# A minibinder against BTB/POZ domain-containing protein 6-A

The target is BTB/POZ domain-containing protein 6-A from Dermacentor silvarum, possibly a single domain of it.

Target sequence: MYTRTAAQKYLMEDLVLACETYIHEYVEADQVCRLIDYAMLTDNQGIHAMVTDTIARHGKYVLLSQGFVDCLEQTAHFVLDRITSTATEGDITRAVLKWADSHCRKTRVDFKVALASFLPKFRFLSLTPREFVQFSAPAVARGAMTAADALAILTELIRGHSEQLPPLLCRVSGPRTEILAQPSAQVA

Starting binder sequence: SLTPEEKAAKQYARILRLYPEEKEEFEEKKEESGLDEEDEEEAEDELLEKAFDKAQKLMRKEEEEEQ

This is the structural model for those sequences.
């Protein structure tokens, strides 16, 4: 293909951007948590801004990655604190269950202990009833959540009139931060 | 008599047992599915609500019989 003036340069820039977007959604998502693990160990603040943007824009793919399943507890929390509306609360709870199961198998930490620090961060009332049962059934079975708390939350999800919500519920309500469409312009 | 925690555990376990039963009945009645993933998820929430309602009826009946 022969080079032309600004029109050919513009086409090349669009192709580069498309490749970068694909890599971020496909390959970089698997590497984000590994990069964060490294940054945590080396106290590297320069990487935080880049990974924060990727988490905000591609949070579902970060949560689904093997890098998330294998990451440090600190990294899992870092990701959860930066997740936006690009992932559902169901995506979050499913990912953390997988993380906790992997973590307790690798470190021999009890499943209840592995999951405990995450419970206040889940917006359980943003789940569908089915999504909540998918989380709470294994959590109750493995001692991470009491049946009383699970029933109270499920009752609220189905009826909206639970008399008393459990004290361990996340007090943050409503959807996670909505992300605006990223500008396609490459203005420097 | 059961403690409140034991009652909650019994009730929650009952919901978890009844929900697959409702799904099985639904699948038997579904002949040719045009359901996409979203429609199927909505049906499953309704089935879970049915299981919840059945479990509540059973709890109320048992409490009335104990009085």
């Amino acid at each position: 293909m022969y080079t032309r003036t600004a029109a050919q340069k513009y086409l090349m820039e669009d192709l580069v951007l498309a490749c970068e977007t694909y890599i971020h959604e496909y390959v970089e998502a698997d590497q984000v948590c590994r990069l964060i693990d490294y940054a945590m160990l080396t106290d590297n603040q320069g990487i935080h801004a880049m990974v924060t943007d990727t988490i905000a824009r591609h949070g579902k793919y970060v949560l689904l990655s093997q890098g998330f399943v294998d990451c440090l507890e600190q990294t899992a929390h870092f990701v959860l604190d930066r997740i936006t509306s690009t992932a559902t609360e169901g995506d979050i709870t499913r990912a953390v269950l997988k993380w906790a199961d992997s973590h307790c198998r690798k470190t021999r930490v009890d499943f209840k202990v592995a999951l405990a620090s995450f419970l206040p961060k889940f917006r359980f009332l943003s789940l569908t009833p089915r999504e909540f049962v998918q989380f709470s059934a294994p959590a109750v079975a493995r001692g991470a959540m009491t049946a009383a708390d699970a029933l109270a939350i499920l009752t609220e999800l189905i009826r909206g009139h639970s008399e008393q919500l459990p004290p361990l519920l996340c007090r943050v309500s409503g959807p996670r931060t909505e992300i605006l469409a990223q500008p396609s312009a490459q203005v420097a | 008599s059961l403690t409140p925690e034991e009652k909650a555990a019994k009730q929650y376990a009952r919901i978890l047992r009844l929900y697959p039963e409702e799904k099985e009945e639904f699948e038997e009645k579904k002949e040719e599915s045009g359901l996409d993933e979203e429609d199927e998820e909505e049906a499953e929430d309704e089935l879970l609500e049915k299981a919840f309602d059945k479990a509540q009826k059973l709890m109320r009946k048992e409490e009335e019989e104990e009085q």

All structures and changes in binding described here are computed predictions, not measurements.

## The binder's first helix

Trial 1 changes the binder's Tyr12 to Arg and Asp45 to Ala, and the variant is predicted to bind far more loosely than the starting design. Tyr12 lies against the target's Ser136, Ala137, Val140 and Ala150, hydrogen bonding to Ser136 and the backbone of Ala137. Asp45, on the second helix, only grazes target residues Thr128 to Arg130. The variant cannot be placed reliably on the target. A charged arginine plausibly suits the tyrosine's largely nonpolar site poorly, though the two changes are not separated.

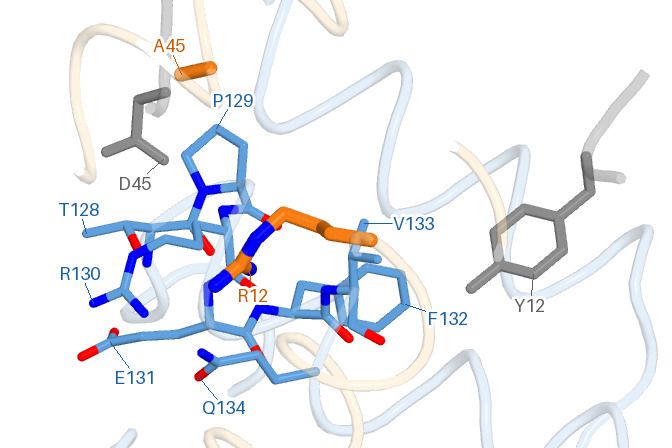
Tyr12 to Arg and Asp45 to Ala, overlaid on the earlier pose near target residues Thr128 to Gln134, with old side chains gray, new ones orange and the target's blue. Dashes in these pictures mark polar contacts in a single prediction; the text counts only contacts that most of the models share.

Trial 2 changes Glu5 to Ile and Gln11 to His, which is predicted to preserve affinity. Binder position 5 makes no lasting contact with either side chain, and histidine rests against the target's Leu151 as glutamine does. The starting design remains the current lead.

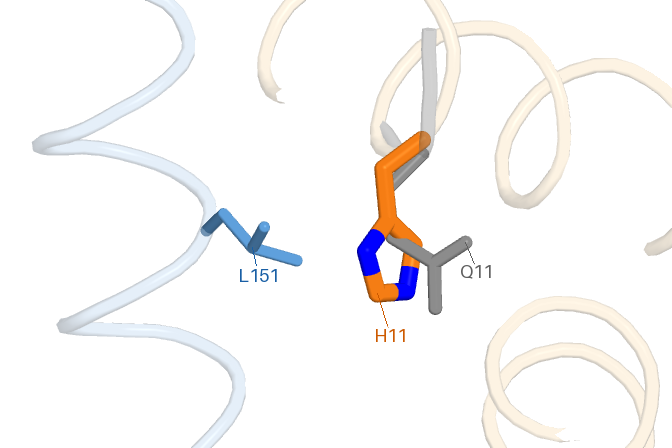
Gln11 to His beside the target's Leu151.

## The second helix, facing the target's Arg159 and Arg130

Trial 3 changes Phe52 to Tyr and Gln56 to Glu, and the pair seems to help predicted binding. Tyrosine keeps the phenylalanine's contacts with the target's Leu154, Thr155, Ile158 and Arg159, and its hydroxyl allows a hydrogen bond to Thr155. Gln56 only brushes Arg159, whereas glutamate forms a salt bridge with it. Either addition could account for the gain, and both are carried forward in the new current lead.

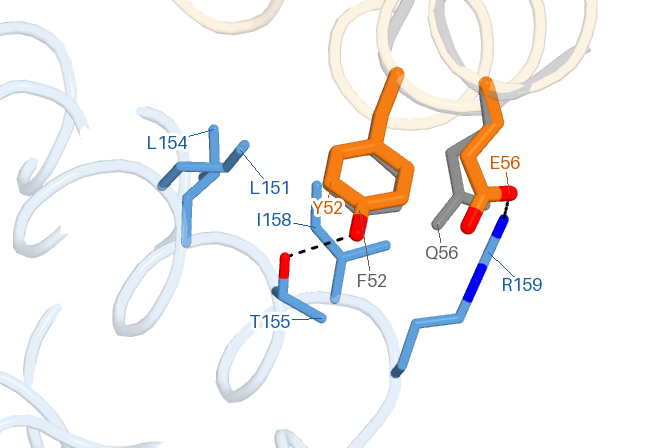
Phe52 to Tyr and Gln56 to Glu with the target's Leu151, Leu154, Thr155, Ile158 and Arg159.

Trial 4, Asp45 to Glu with Arg60 to Asn, gives predicted binding on par with the current lead. In that lead, Asp45 touches the target's Pro129 and hydrogen bonds to the backbone of Arg130; the longer glutamate here only skims Arg130. The binder's Tyr19 gains a hydrogen bond to that arginine and Leu48 settles against it, perhaps compensating. Position 60 stays off the interface, and neither change is kept.

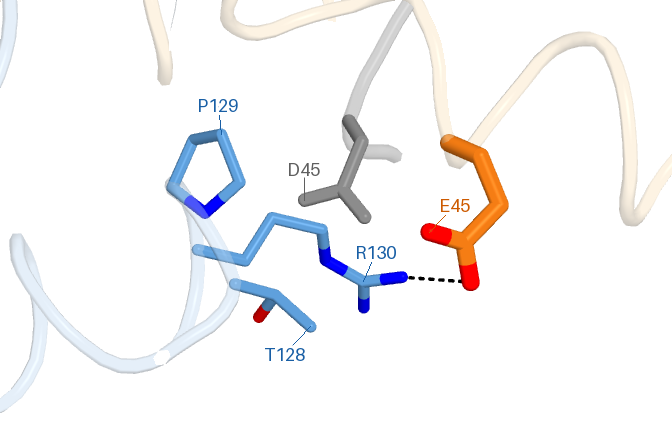
Asp45 to Glu near the target's Thr128, Pro129 and Arg130.

## Aromatic side chains and their neighbours

Trial 5 changes Tyr12 to Phe and Tyr19 to Gln, which is predicted to reduce affinity sharply. No dependable bound arrangement emerges. Tyr19 has only a glancing contact with the target's Arg130 to lose, while phenylalanine at 12 keeps the ring but lacks the hydroxyl for bonding to the target's Ser136 and Ala137. Together with trial 1, this suggests that the site needs a hydrogen-bonding ring, although Tyr12 is never changed alone.

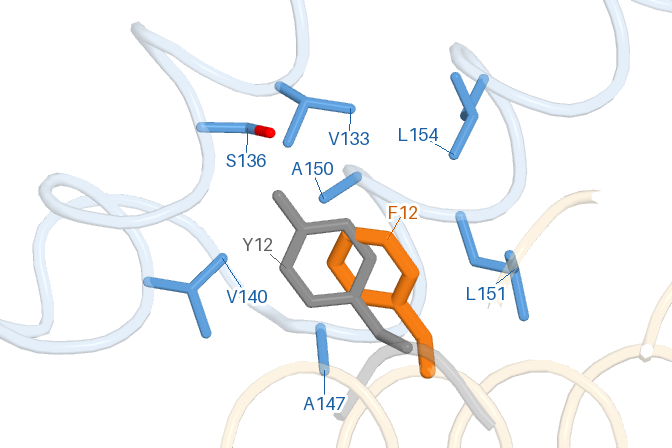
Tyr12 to Phe among the target's Val133, Ser136, Val140, Ala147, Ala150, Leu151 and Leu154.

Trial 6, Ala8 to Tyr with Glu49 to Val, seems to do little to predicted binding. The tyrosine keeps alanine's contact with the target's Ala148 and also reaches Leu151. Valine still meets the target's Ile158 but gives up the salt bridge to Arg159. A gain may offset a loss, or both may be minor. The current lead stands.

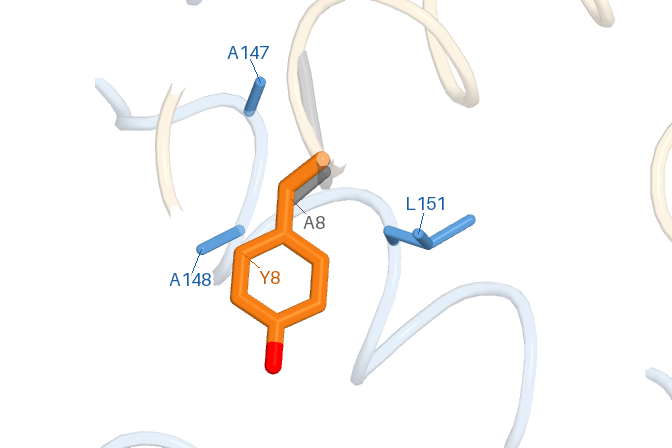
Ala8 to Tyr beside the target's Ala147, Ala148 and Leu151.

Trial 7 changes Tyr19 to Leu and Asp45 to Asn, and the modelled binding is about as tight as the current lead's. Leucine loses the faint contact with the target's Arg130. Asparagine gives up Pro129 but retains the hydrogen bond to the Arg130 backbone, so that bond apparently needs no negative charge. The salt bridge from the binder's Glu49 to Arg159 also lapses without evident cost. Neither change is adopted.

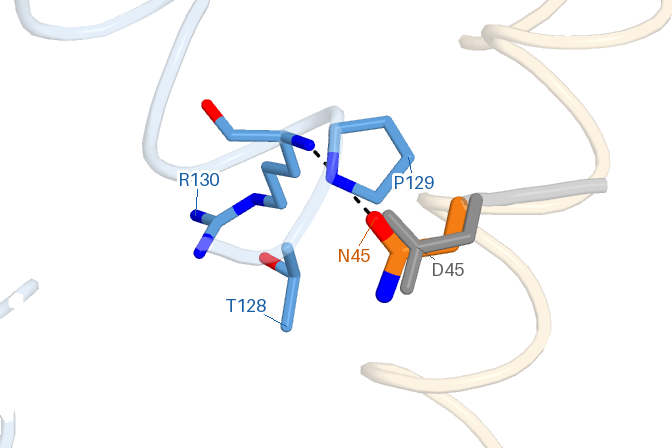
Asp45 to Asn near the target's Thr128, Pro129 and Arg130.

Trial 8 changes Glu49 to Arg and Tyr52 to Ala, and is expected to reduce affinity greatly. Arginine stays against the target's Ile158 and hydrogen bonds to its backbone, but puts positive charge near Arg159. Alanine is too small to cover the tyrosine's patch: it loses the target's Leu154 and Thr155 and scarcely reaches Ile158 and Arg159. The binder's Leu48 gains contact with Arg130. Since position 49 accepts valine, the missing ring is the likelier cause.

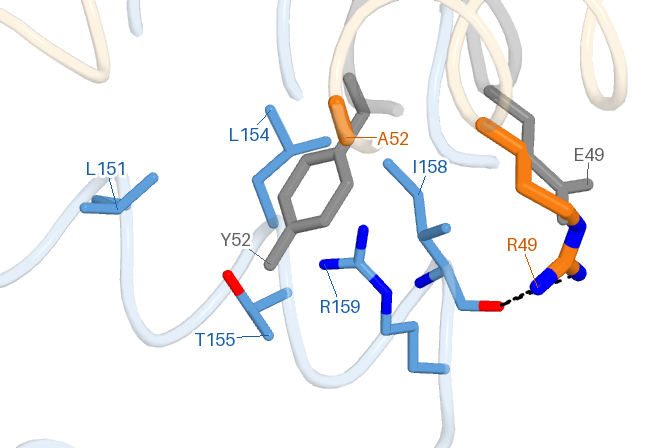
Tyr52 to Ala and Glu49 to Arg with the target's Leu151, Leu154, Thr155, Ile158 and Arg159.

## The target's helix from Pro129 to Ala137

Trial 9, Glu27 to Arg with Asp45 to Glu, appears to strengthen predicted binding. Glu45 trades the aspartate's contact with the target's Pro129 for a hydrogen bond to Thr128 and contact with Arg130, while keeping the bond to the Arg130 backbone. Backbone NH groups in a helix's first turn lack their usual partners, so a carboxylate suits this spot. The Glu49 salt bridge to Arg159 disappears.

Position 27 has no stable target contact before or after. Yet the same Glu45 brings no gain in trial 4, so an indirect contribution from Arg27 is possible. Both changes pass into the current lead.

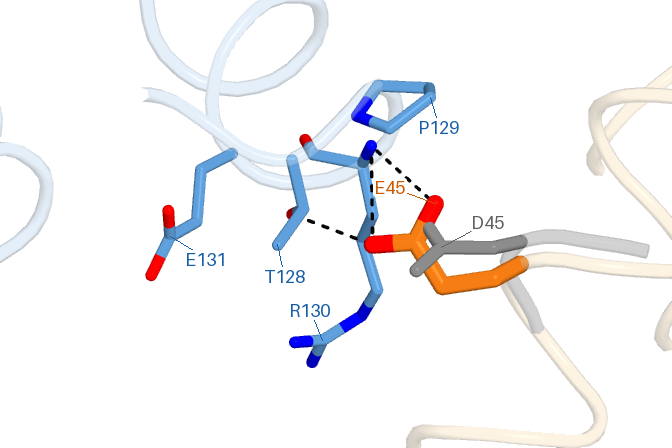
Asp45 to Glu beside the target's Thr128, Pro129, Arg130 and Glu131.

Trial 10 changes Gln11 to Leu and Leu48 to Tyr, and the binder is predicted to be looser than the current lead. Leu11 keeps the contact with the target's Leu151. Tyr48 covers the target's Pro129, Arg130 and Val133, as leucine does, and extends to Ile158. The binder's Tyr12 and Leu16 also gain nonpolar contacts, but Glu45 loses its hold on Thr128 and Arg130. The bulkier ring may displace this polar anchor, which the extra contacts seemingly cannot replace.

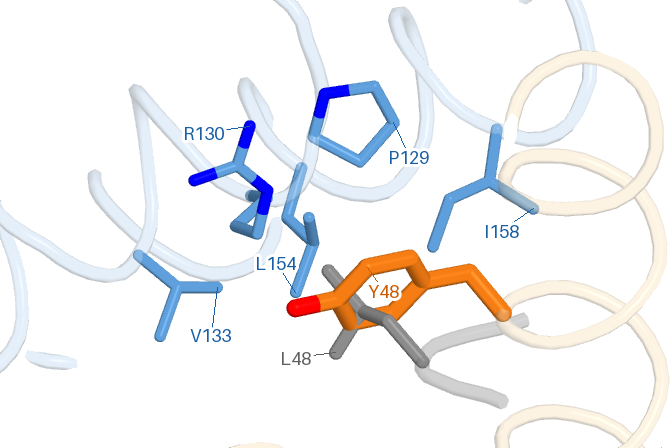
Leu48 to Tyr among the target's Pro129, Arg130, Val133, Leu154 and Ile158.

Trial 11, Leu16 to Lys with Glu41 to Asp, is predicted to reduce affinity steeply. Lysine still rests on the target's Ala137, aspartate keeps the glutamate's salt bridge to Arg130, and the binder's Glu44 adds contact with that arginine. The contacts therefore do not explain the loss. One possibility is the cost of drawing a lysine's charge out of water onto a nonpolar surface.

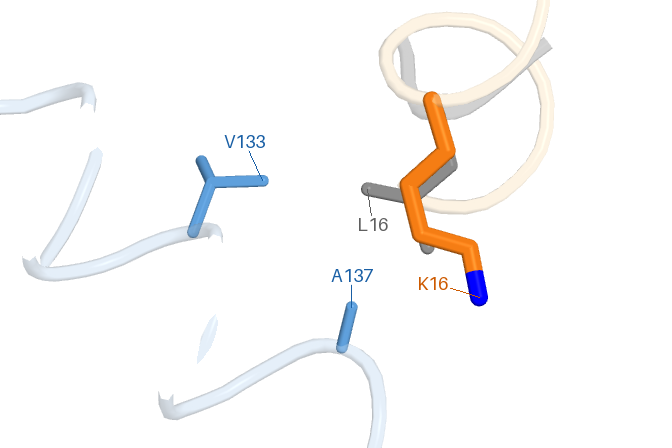
Leu16 to Lys next to the target's Val133 and Ala137.

## The rim and the binder's outer surface

Trial 12 changes Leu2 to Met and Glu49 to Lys, with no apparent effect on predicted binding. Position 2, in the binder's opening loop, does not engage the target in either form. Lysine leans on the target's Ile158 just as glutamate does. That a charge reversal is tolerated here strengthens the inference that losing Tyr52 drives the result of trial 8. The current lead is unchanged.

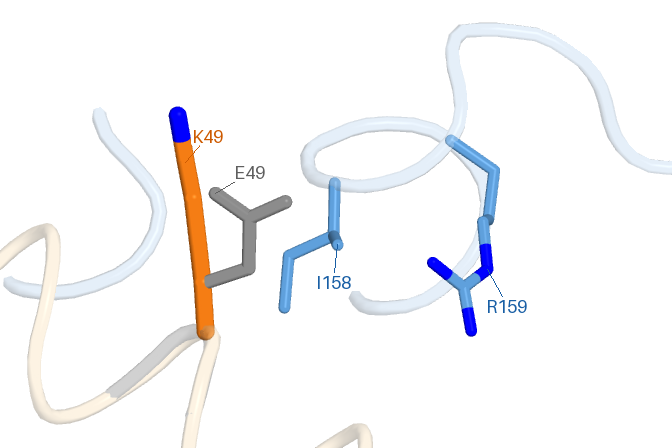
Glu49 to Lys near the target's Ile158 and Arg159.

Trial 13 changes Leu18 to Tyr and Lys23 to Val, leaving predicted binding level with the current lead. Neither first-helix position holds a contact with the target, before or after. The salt bridge between the binder's Glu41 and the target's Arg130 is lost, which suggests that it is not essential alone. These changes are also left behind.

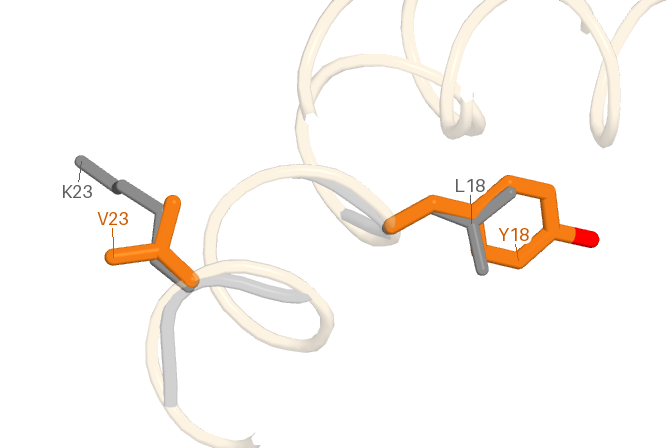
Leu18 to Tyr and Lys23 to Val, with no target residue close enough to be drawn.

## The surfaces around the target's Arg130 and Ala148

Trial 14, Tyr19 to Phe with Glu45 to Lys, is predicted to lower affinity. Phenylalanine loses only a slight touch on the target's Arg130. Lysine comes away from the target altogether, giving up the hydrogen bonds to Thr128 and the Arg130 backbone. The binder's Glu44 gains contact with Arg130, while Glu41 loses its salt bridge. Because position 19 tolerates leucine, the lysine, which cannot accept those hydrogen bonds, is the more probable cause.

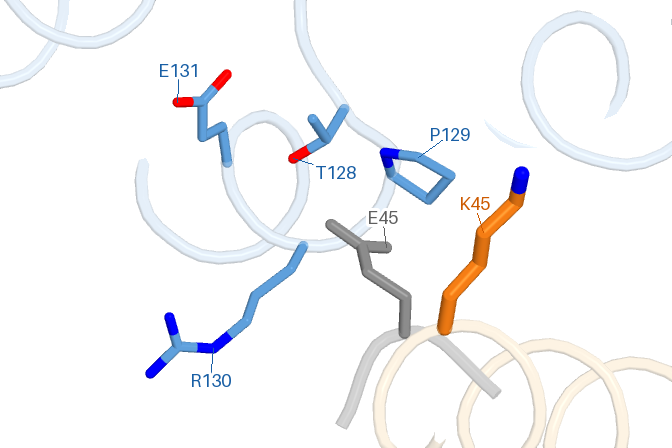
Glu45 to Lys near the target's Thr128, Pro129, Arg130 and Glu131.

Trial 15 changes Ala9 to Asp and Glu45 to Lys, and the pair seems to hurt predicted binding. Asp9 sits more fully against the target's Ala147 than alanine does. Lys45 again forfeits the glutamate's hydrogen bonds and merely grazes the target's Pro129 and Leu157. The binder's Glu41 picks up a hydrogen bond to Thr128, while Glu44 touches Arg130 but loses its salt bridge. A second decline with a different partner points to Lys45.

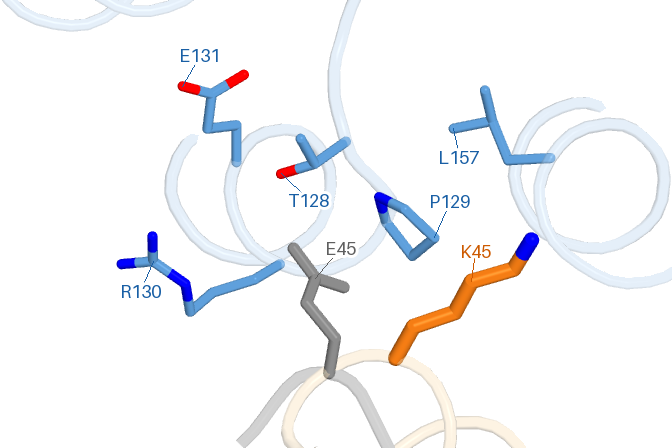
Glu45 to Lys with the target's Thr128 to Glu131 and Leu157.

Trial 16 changes Ala8 to Gln and Leu48 to His, giving a binder predicted to be much looser than the current lead. Gln8 adds the target's Leu151 to the contact with Ala148, as the tolerated tyrosine does in trial 6. His48 keeps leucine's neighbours, Pro129, Arg130 and Val133, but the binder loses the Glu41 salt bridge and the Glu45 backbone hydrogen bond to Arg130. As in trial 10, a ring at 48 may unsettle the adjacent polar contacts.

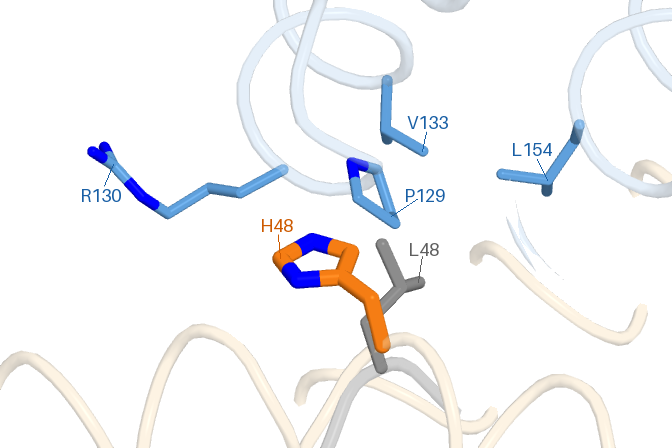
Leu48 to His among the target's Pro129, Arg130, Val133 and Leu154.

Trial 17, Ala8 to Val with Glu41 to Leu, is predicted to cut affinity drastically. The variant finds no trustworthy position on the target, so its contacts cannot be read. Leucine cannot replace the salt bridge to the target's Arg130, but trial 13 loses that bridge harmlessly. Valine branches close to the backbone and might crowd the target's Ala148, although the larger tyrosine fits there. The cause remains unresolved.

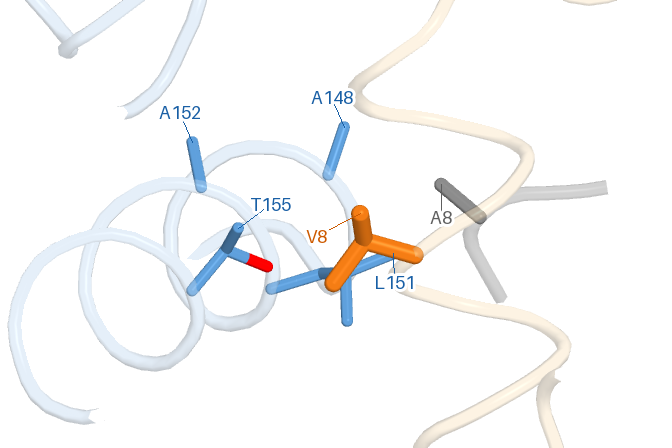
Ala8 to Val, overlaid on the earlier pose, with the target's Ala148, Leu151, Ala152 and Thr155.

Trial 18 changes Ile15 to Phe and Glu45 to Met, which appears to weaken predicted binding. Phenylalanine keeps the target's Leu154 and adds Val133, while the binder's Leu48 shifts from Val133 toward Ile158 and Glu49 loses Ile158. Methionine rests on the target's Pro129 but makes neither of glutamate's hydrogen bonds. That loss echoes the lysine variants, though crowding by Phe15 may contribute.

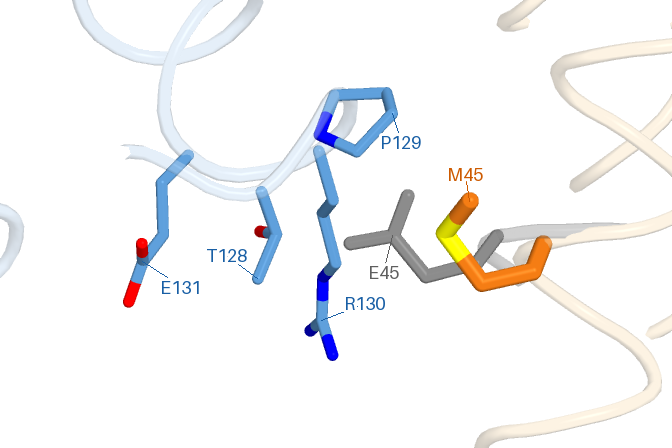
Glu45 to Met beside the target's Thr128, Pro129, Arg130 and Glu131.

## The interface as a whole

The best design overall comes from trial 9 and carries Glu27 to Arg, Asp45 to Glu, Phe52 to Tyr and Gln56 to Glu. Its interface is modelled with confidence, and it is predicted to bind more tightly than the starting design.

Final binder sequence: SLTPEEKAAKQYARILRLYPEEKEEFREKKEESGLDEEDEEEAEEELLEKAYDKAEKLMRKEEEEEQ

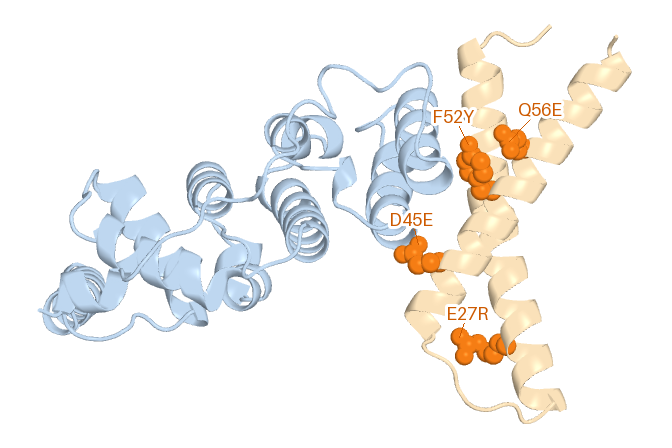
The final complex, with the target pale blue, the binder pale orange and side chains that differ from the start as orange spheres.

Because every trial pairs two changes, single-position preferences are inferences. The predictions favor two tyrosines on the binder, each combining nonpolar contact with hydrogen bonding: Tyr12 at the target's Ser136 and Ala137, and Tyr52 across Leu154, Thr155, Ile158 and Arg159. Around them, the favored designs keep aliphatic side chains, with Ile15 on the target's Leu154, Leu16 on Ala137, and Leu48 on Pro129 and Val133.

The predictions also favor a hydrogen-bond acceptor at binder position 45, facing the target's Thr128 and the Arg130 backbone. Glutamate serves in the best design, while aspartate and asparagine are comparable to each other. Acidic residues meet both target arginines, with Glu41 and Glu44 at Arg130, and Asp53 and Glu56 at Arg159. Binder position 49 is permissive, as are several positions off the interface.

The models argue against replacing Tyr12, shrinking Tyr52, or placing lysine or methionine at 45 or a ring at 48. Lysine at 16, valine at 8 and replacements for Glu41 also call for caution. Added contacts are not predicted to pay when they come at the expense of the hydrogen bonds around the target's Arg130.